The target is a phosphocarrier protein from Verrucomicrobiota. Its site is a mostly helical surface, rich in charged side chains and bordered by loops. The binder is a 112-residue nanobody, numbered sequentially rather than by an antibody scheme.

Target sequence: MSIQKELTIRNKMGMHARPAAQFVKRASKYQCDVWVEKDDEPVNGKSIMGLMMLAAGRGETIKIIADGSDAEAAVADLEELVTSGFGDSE

Starting nanobody: EVQLVESGGGLVQAGGSLRLSCVASGINANLNRMAWYRQPPGNERDWVATILDENLLYADSVKGRFTVSRDNAKNTLYLQMNSLEPEDTATYYCWDISRDIWGQGTLVTVSS

This is the structural model for those sequences.
Amino acid sequence: MSIQKELTIRNKMGMHARPAAQFVKRASKYQCDVWVEKDDEPVNGKSIMGLMMLAAGRGETIKIIADGSDAEAAVADLEELVTSGFGDSE
Amino acid sequence: EVQLVESGGGLVQAGGSLRLSCVASGINANLNRMAWYRQPPGNERDWVATILDENLLYADSVKGRFTVSRDNAKNTLYLQMNSLEPEDTATYYCWDISRDIWGQGTLVTVSS
């Protein structure tokens, strides 16, 4: 089952190494495949290098795409991470 | 230091009901972000239900039949399973998502 959700990057520095590592850590716990897309260019959501290559900055939109039995739960969990700004204070 | 122990599994006839329990123990144990998964014999572990704080999510195959709940005073997560079918036969696991800790599982067998 494929689930997708568009989200806006809210933290000041965007998807840099620490946010990418946080995303990968959380995504990797789920069984489903996870992809992240910006400007129609998908990368592996379980790859730190892939996520850093997106260069997603504050105010930019990404799409989380998950495929598998737990895709809905994975997207819900990852949505919380992204919308909270990856725990950044601003 | 947090441990999860499932119980309540067993043999039940199709159409029957079971309630599974998952007791969380240890310092700072809580039930804020928890899930139920199941592993049918010879198959991959499949998602059943998830609690993310106040958000409850269910797999389509169990909606309307299964209900997840929690009793924070007892640090116990429940899975109420109604209208059981042979396809529900599996080992059921609880998962503490934040701590990435799994229980050892409890076997549910649904006979026709």

All structures and binding changes here are model predictions, not laboratory observations. Each step makes replacements in the nanobody and is compared with the parent sequence, the best design up to that point.

## Step 1: W95D+I97W

Problem: What does W95D+I97W, in CDR3, do to affinity for the target?

Solution: It sharply reduces predicted affinity. In the parent sequence, Trp95 rests against target Lys29 and Tyr30, while Ile97 makes a backbone hydrogen bond with Lys29. The variant has no reliable pose, perhaps because aspartate cannot supply tryptophan's broad surface, though either replacement could be responsible.

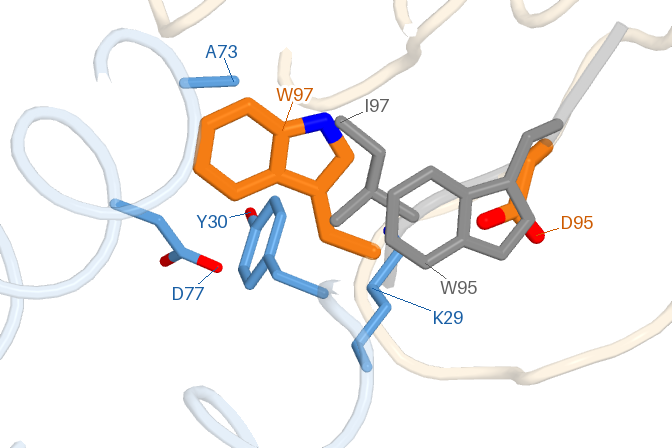
W95D+I97W near target Lys29 and Tyr30, with old side chains gray, new ones orange and target residues blue. In every panel, a dashed line is a polar contact in that particular model; the text goes by what most predictions agree on, which may be fewer bonds.

## Step 2: R33K+I97N

Problem: Would R33K+I97N be a gain or a loss for binding?

Solution: A large predicted loss. Arg33, in CDR1, forms salt bridges with target Asp77 and Glu80, despite lying near the target's like-charged Arg26. With that side chain shortened and position 97 made polar, the model cannot place the binder confidently.

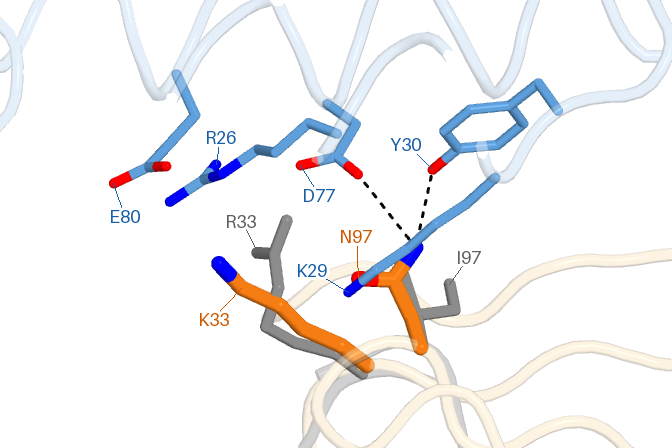
R33K+I97N near target Lys29, Asp77 and Glu80.

## Step 3: I97L

Problem: Does I97L strengthen the binder's hold?

Solution: No, predicted binding gets weaker. Leu97 keeps the backbone hydrogen bond to target Lys29 and adds packing against Tyr30, so the contacts do not explain the decline.

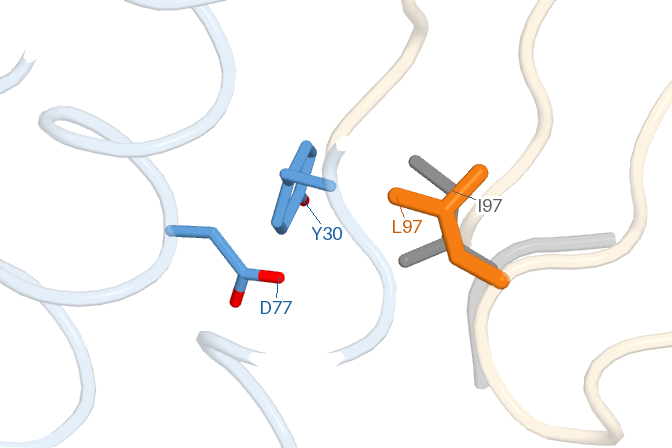
I97L beside target Tyr30 and Asp77.

## Step 4: R33K+S98Q

Problem: How does R33K+S98Q affect affinity?

Solution: Predicted affinity plunges. Ser98, in CDR3, only grazes target Lys29, while Arg33 supplies salt bridges. No dependable pose emerges. Sharing R33K with step 2 makes lysine a suspect, without isolating it.

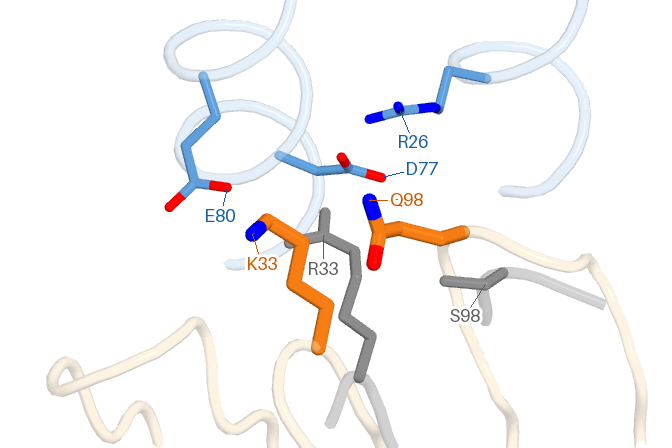
R33K+S98Q with target Arg26, Asp77 and Glu80.

## Step 5: D53N+N55R

Problem: Is D53N+N55R, in CDR2, a gain or a loss?

Solution: A predicted gain. Asp53 sits near target Glu80, negative against negative, whereas neutral Asn53 just brushes it. Asn55 hardly reaches target Ala76, but Arg55 forms a salt bridge with Glu79. Both replacements plausibly suit this acidic helix, and they enter the parent sequence together.

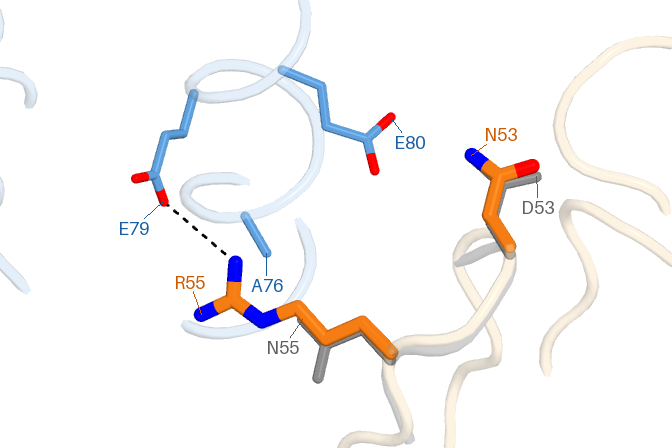
D53N+N55R near target Ala76, Glu79 and Glu80.

## Step 6: L52R

Problem: Does L52R tighten the grip?

Solution: No, modelled binding is far weaker. Leu52, in CDR2, lies against target Ala76, Asp77 and Glu80, and arginine leaves the pose uncertain. Despite the acidic neighbours, this spot may need a compact, nonpolar side chain.

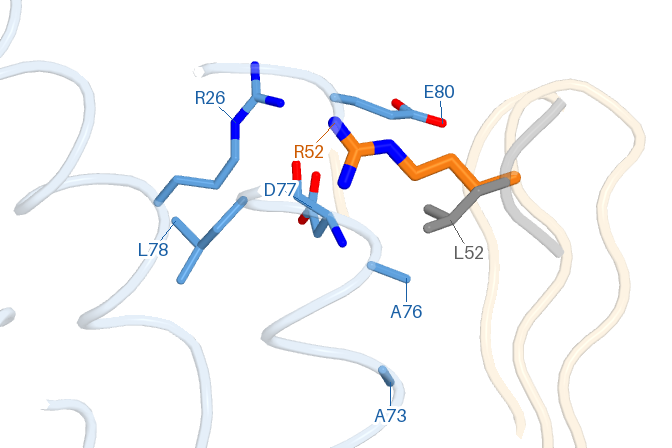
L52R laid onto the parent's pose, near target Ala76, Asp77 and Glu80.

## Step 7: T50F+L52M

Problem: What happens to affinity with T50F+L52M?

Solution: It falls steeply in the model. In CDR2, Phe50 presses against target Ala73, which Thr50 only skims, and Met52 retains Asp77 and Glu80 but loses Ala76. Binder Ser98 gains a backbone hydrogen bond to Lys29. The new contacts may not make up for disturbing leucine's fit.

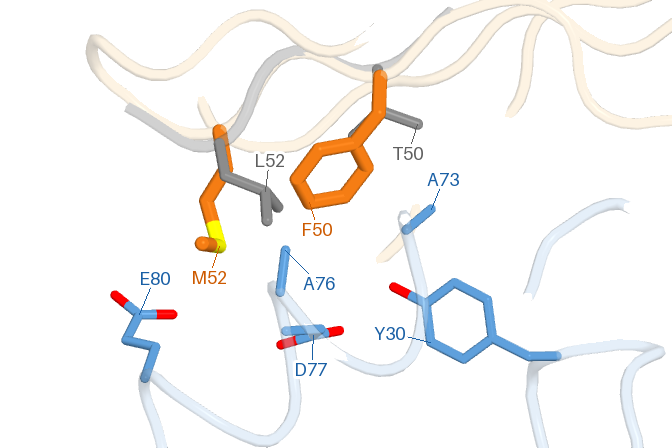
T50F+L52M near target Ala73, Ala76, Asp77 and Glu80.

## Step 8: L57H+D100R

Problem: Would binding gain or lose from L57H+D100R?

Solution: It is predicted to lose heavily. Leu57, in CDR2, lightly touches target Glu72, Ala73 and Ala76, and Asp100, in CDR3, grazes Lys29. The variant has no trustworthy pose. Arginine near that lysine could be repulsive, but histidine may contribute too.

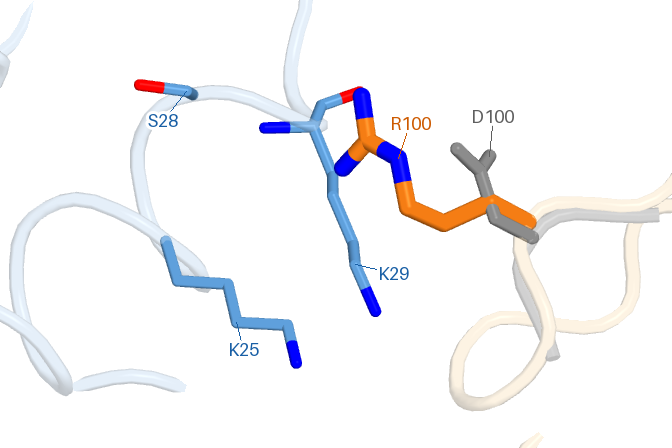
D100R laid onto the parent's pose, near target Lys25, Ser28 and Lys29.

## Step 9: L52I+N53E

Problem: Does L52I+N53E strengthen binding?

Solution: No, the predicted hold is much weaker. Ile52 keeps target Ala76 and Asp77 but loses Glu80, and Glu53 makes no lasting contact. Binder Ile97 also loses its hydrogen bond to Lys29. Altered branching and added negative charge are both plausible causes.

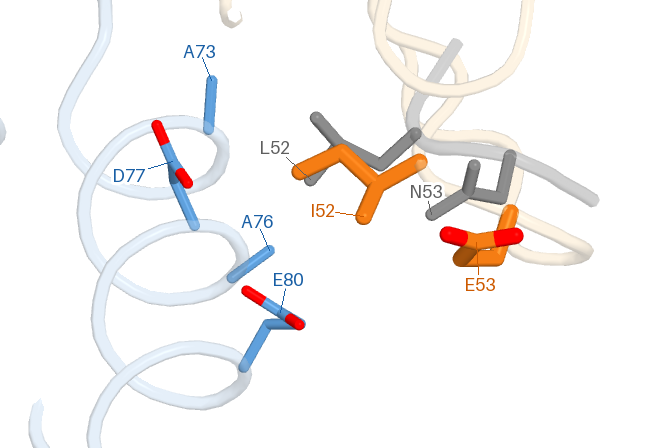
L52I+N53E near target Ala76, Asp77 and Glu80.

## Step 10: R55P

Problem: What does R55P do to affinity?

Solution: It reduces predicted affinity. The salt bridge to target Glu79 gives way to a faint touch on Glu80. Binder Asp60 no longer sits near the like-charged Glu72, but that relief apparently cannot offset losing positive charge or constraining the loop with proline.

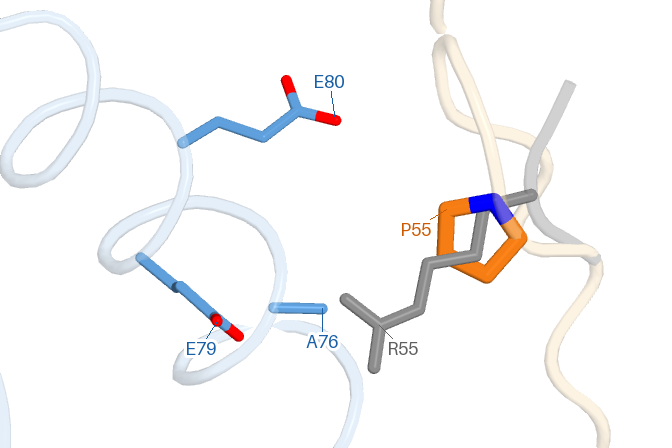
R55P near target Ala76, Glu79 and Glu80.

## Step 11: R33H+R55K

Problem: Is R33H+R55K a gain or a loss?

Solution: A large loss, the model predicts. His33 touches and hydrogen bonds to target Glu80, but the salt bridges from position 33 vanish. Lys55 only brushes Ala76 and Glu79. Binder Asn53 gains a hydrogen bond to Glu80, and Asp60's close approach to Glu72 disappears. Hydrogen bonds seem poor substitutes for charge pairing here.

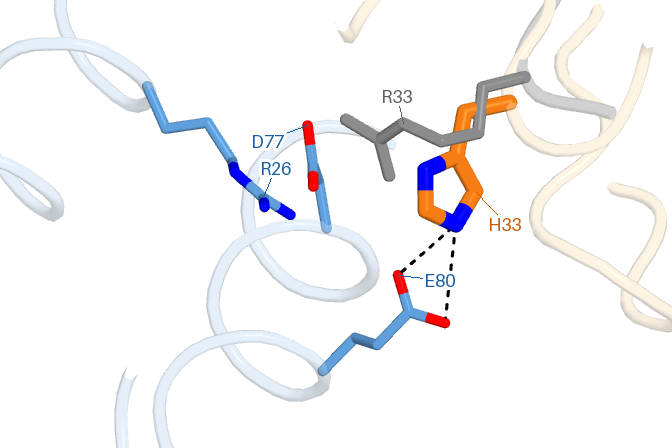
R33H near target Arg26, Asp77 and Glu80.

## Step 12: R33N+L52T

Problem: Does R33N+L52T give a firmer hold?

Solution: No, computed binding is far weaker. Smaller, neutral polar residues replace both the arginine that pairs with target Asp77 and Glu80 and the leucine that covers them. The model finds no convincing pose, and the two effects cannot be separated.

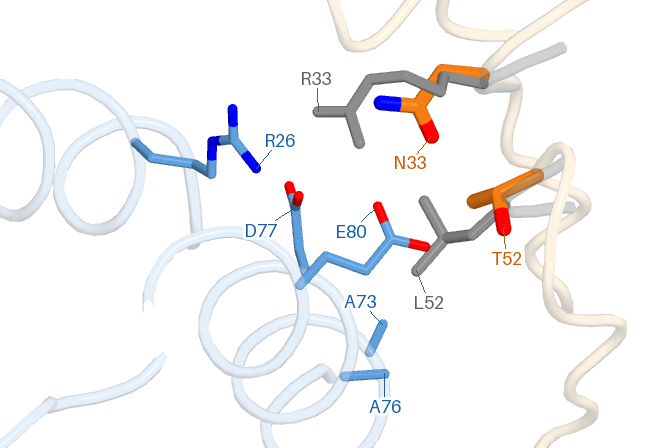
R33N+L52T laid onto the parent's pose, near target Ala76, Asp77 and Glu80.

## Step 13: N53D+S98G

Problem: How does affinity respond to N53D+S98G?

Solution: Predicted affinity drops. Gly98 gains a backbone hydrogen bond to target Lys29, but Asp53 restores negative charge beside Glu80, and framework Arg45 loses its backbone hydrogen bond to target Gln31. Repulsion is a reasonable suspect, though glycine's flexibility may also matter.

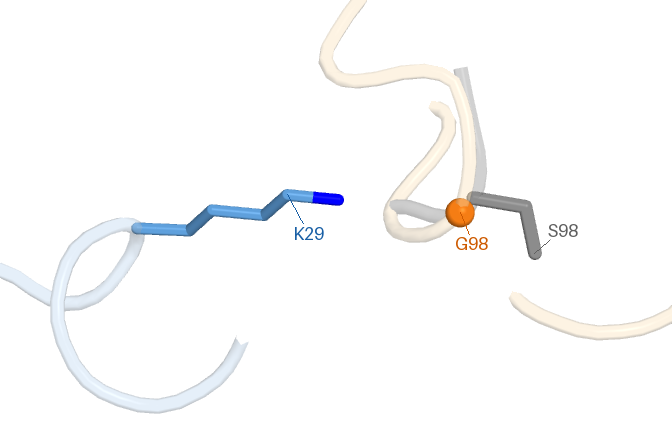
S98G beside target Lys29.

## Step 14: R33K+R55N

Problem: Would R33K+R55N help or hurt binding?

Solution: It is predicted to hurt greatly. Lys33 preserves the salt bridges to target Asp77 and Glu80, still near Arg26, while Asn55 loses Glu79. Binder Leu57 settles against Ala73, and Asp60 is no longer close to Glu72. The lost charge may matter, or lysine may pair less well than arginine's broad guanidinium group.

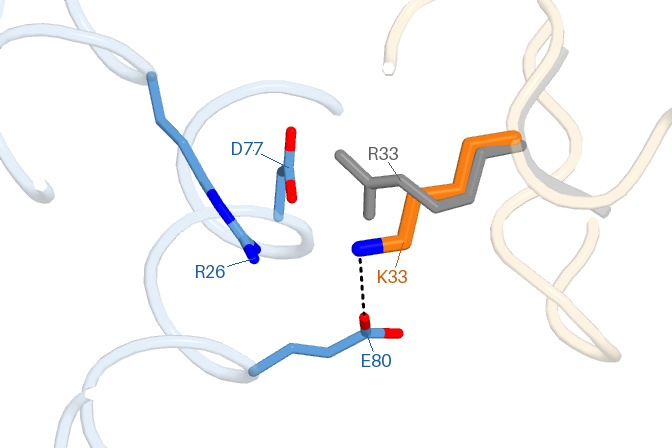
R33K near target Arg26, Asp77 and Glu80.

## Step 15: L31T+R99N

Problem: Does L31T+R99N strengthen the hold?

Solution: Yes, predicted binding strengthens, and both replacements join the parent sequence. Neither position 31 in CDR1 nor 99 in CDR3 touches the target consistently, before or after. Contacts offer no explanation, though loop shape or overall charge might.

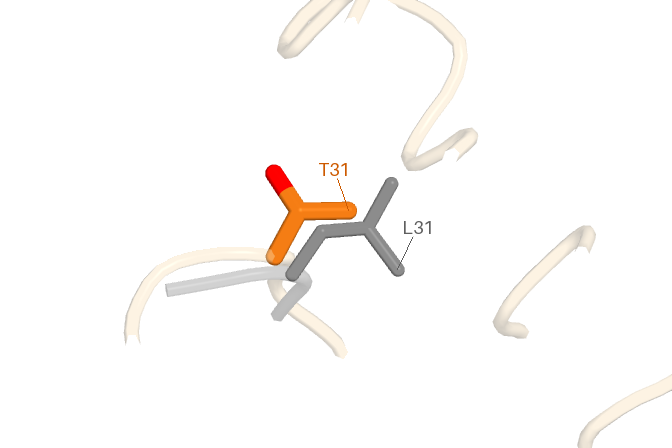
L31T, with no target residue close enough to draw.

## Step 16: L52F

Problem: What does L52F do to affinity?

Solution: It greatly reduces predicted affinity. Phe52 still meets target Ala76 and Asp77 but loses leucine's contact with Glu80. Since the ring is also nonpolar, shape appears to matter as well as hydrophobicity.

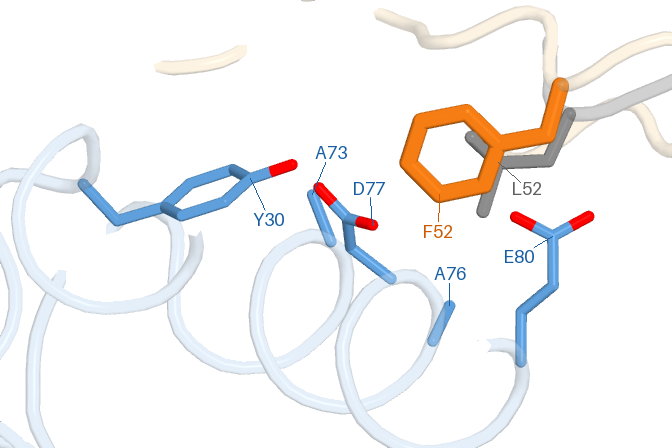
L52F near target Ala76, Asp77 and Glu80.

## Step 17: S98D

Problem: Would S98D be a gain or a loss?

Solution: A predicted gain, carried into the parent sequence. Serine's glancing contact with target Lys29 becomes a backbone hydrogen bond. That bond also appears in the weaker variants of steps 7 and 13, so it guarantees nothing. Aspartate's negative charge near lysine may help, although no salt bridge is modelled.

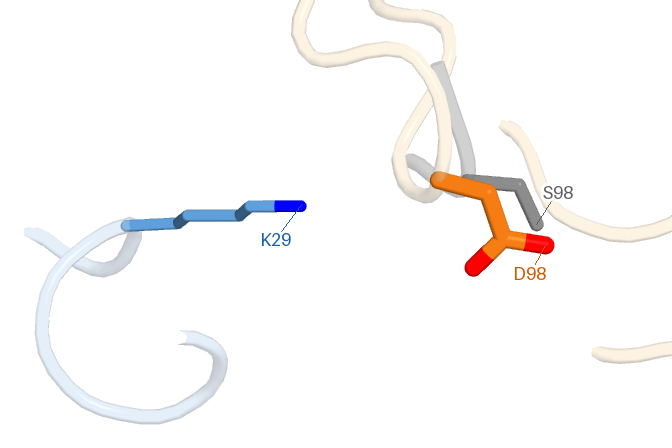
S98D beside target Lys29.

## Step 18: R55K

Problem: Does R55K strengthen binding?

Solution: No, predicted binding stays roughly where it is, and the parent sequence keeps arginine. Lys55 loses the salt bridge and only skims target Ala76 and Glu79. Nearby positive charge may therefore be enough, which also points toward R33H as the main cost in step 11.

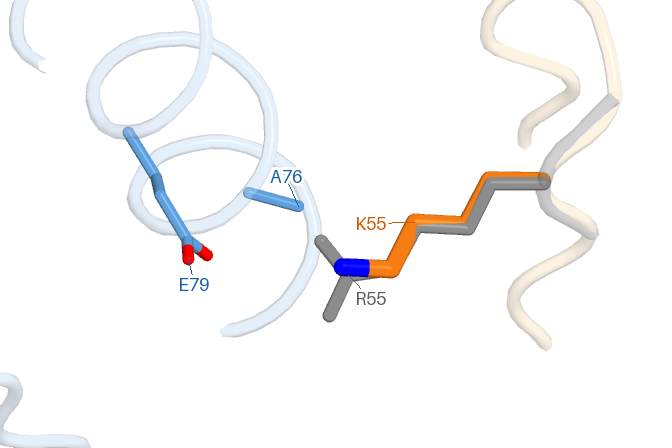
R55K near target Ala76 and Glu79.

## Step 19: N30S

Problem: What does N30S, in CDR1, do to affinity?

Solution: Predicted affinity falls sharply. Neither asparagine nor serine makes stable target contact, yet binder Asp98 loses its backbone hydrogen bond to target Lys29. Asn30 may support the binding loops indirectly.

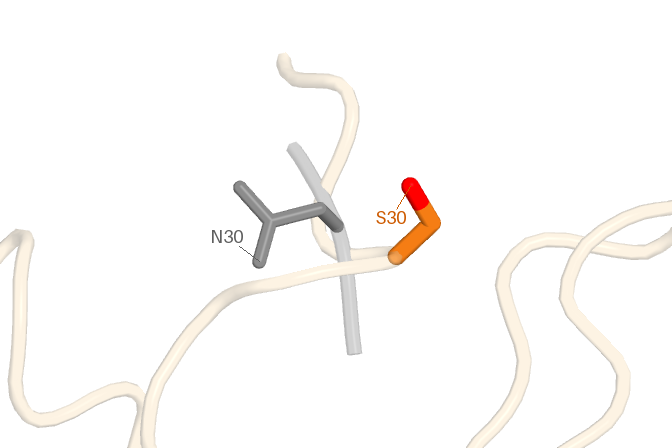
N30S, with no target residue close enough to draw.

## What this target wants

The best design comes from step 17 and carries L31T+D53N+N55R+S98D+R99N. It has a confidently modelled interface and is predicted to bind far better than the start.

Final nanobody: EVQLVESGGGLVQAGGSLRLSCVASGINANTNRMAWYRQPPGNERDWVATILNERLLYADSVKGRFTVSRDNAKNTLYLQMNSLEPEDTATYYCWDIDNDIWGQGTLVTVSS

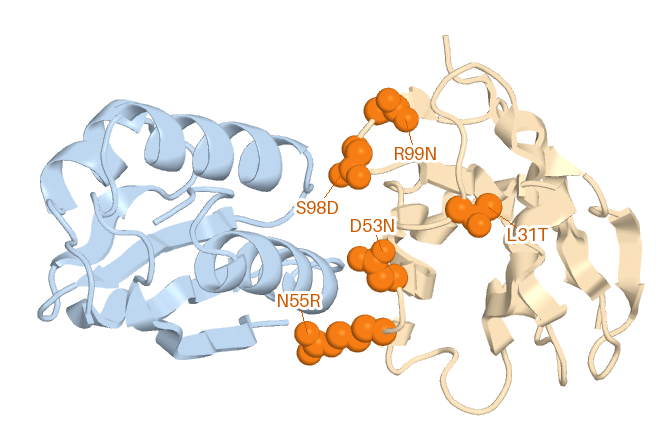
The final complex, with the target pale blue, the binder pale orange and side chains that differ from the start as orange spheres.

Along the target's acidic helix, the predictions favor binder Arg33 paired with Asp77 and Glu80, although every replacement of it comes with another change. They also favor leucine at 52, neutral asparagine at 53, and arginine or lysine at 55, near target Glu79.

Around target Lys29 and Tyr30, the favored CDR3 offers Trp95's aromatic surface, backbone hydrogen bonds from Ile97 and Asp98, and Asp100 against the lysine. The unchanged framework completes the interface: Tyr37 hydrogen bonds to target Asp70, Arg45 makes a backbone hydrogen bond with Gln31, and Trp47 covers Asp70, Glu72 and Ala73.

The predictions argue against reshaping Leu52 or Ile97, placing proline at 55 or serine at 30 and, more tentatively, putting an acid at 53 or arginine at 100. They favor matching local charge while preserving fit, including at loop positions that make no steady contact with the target.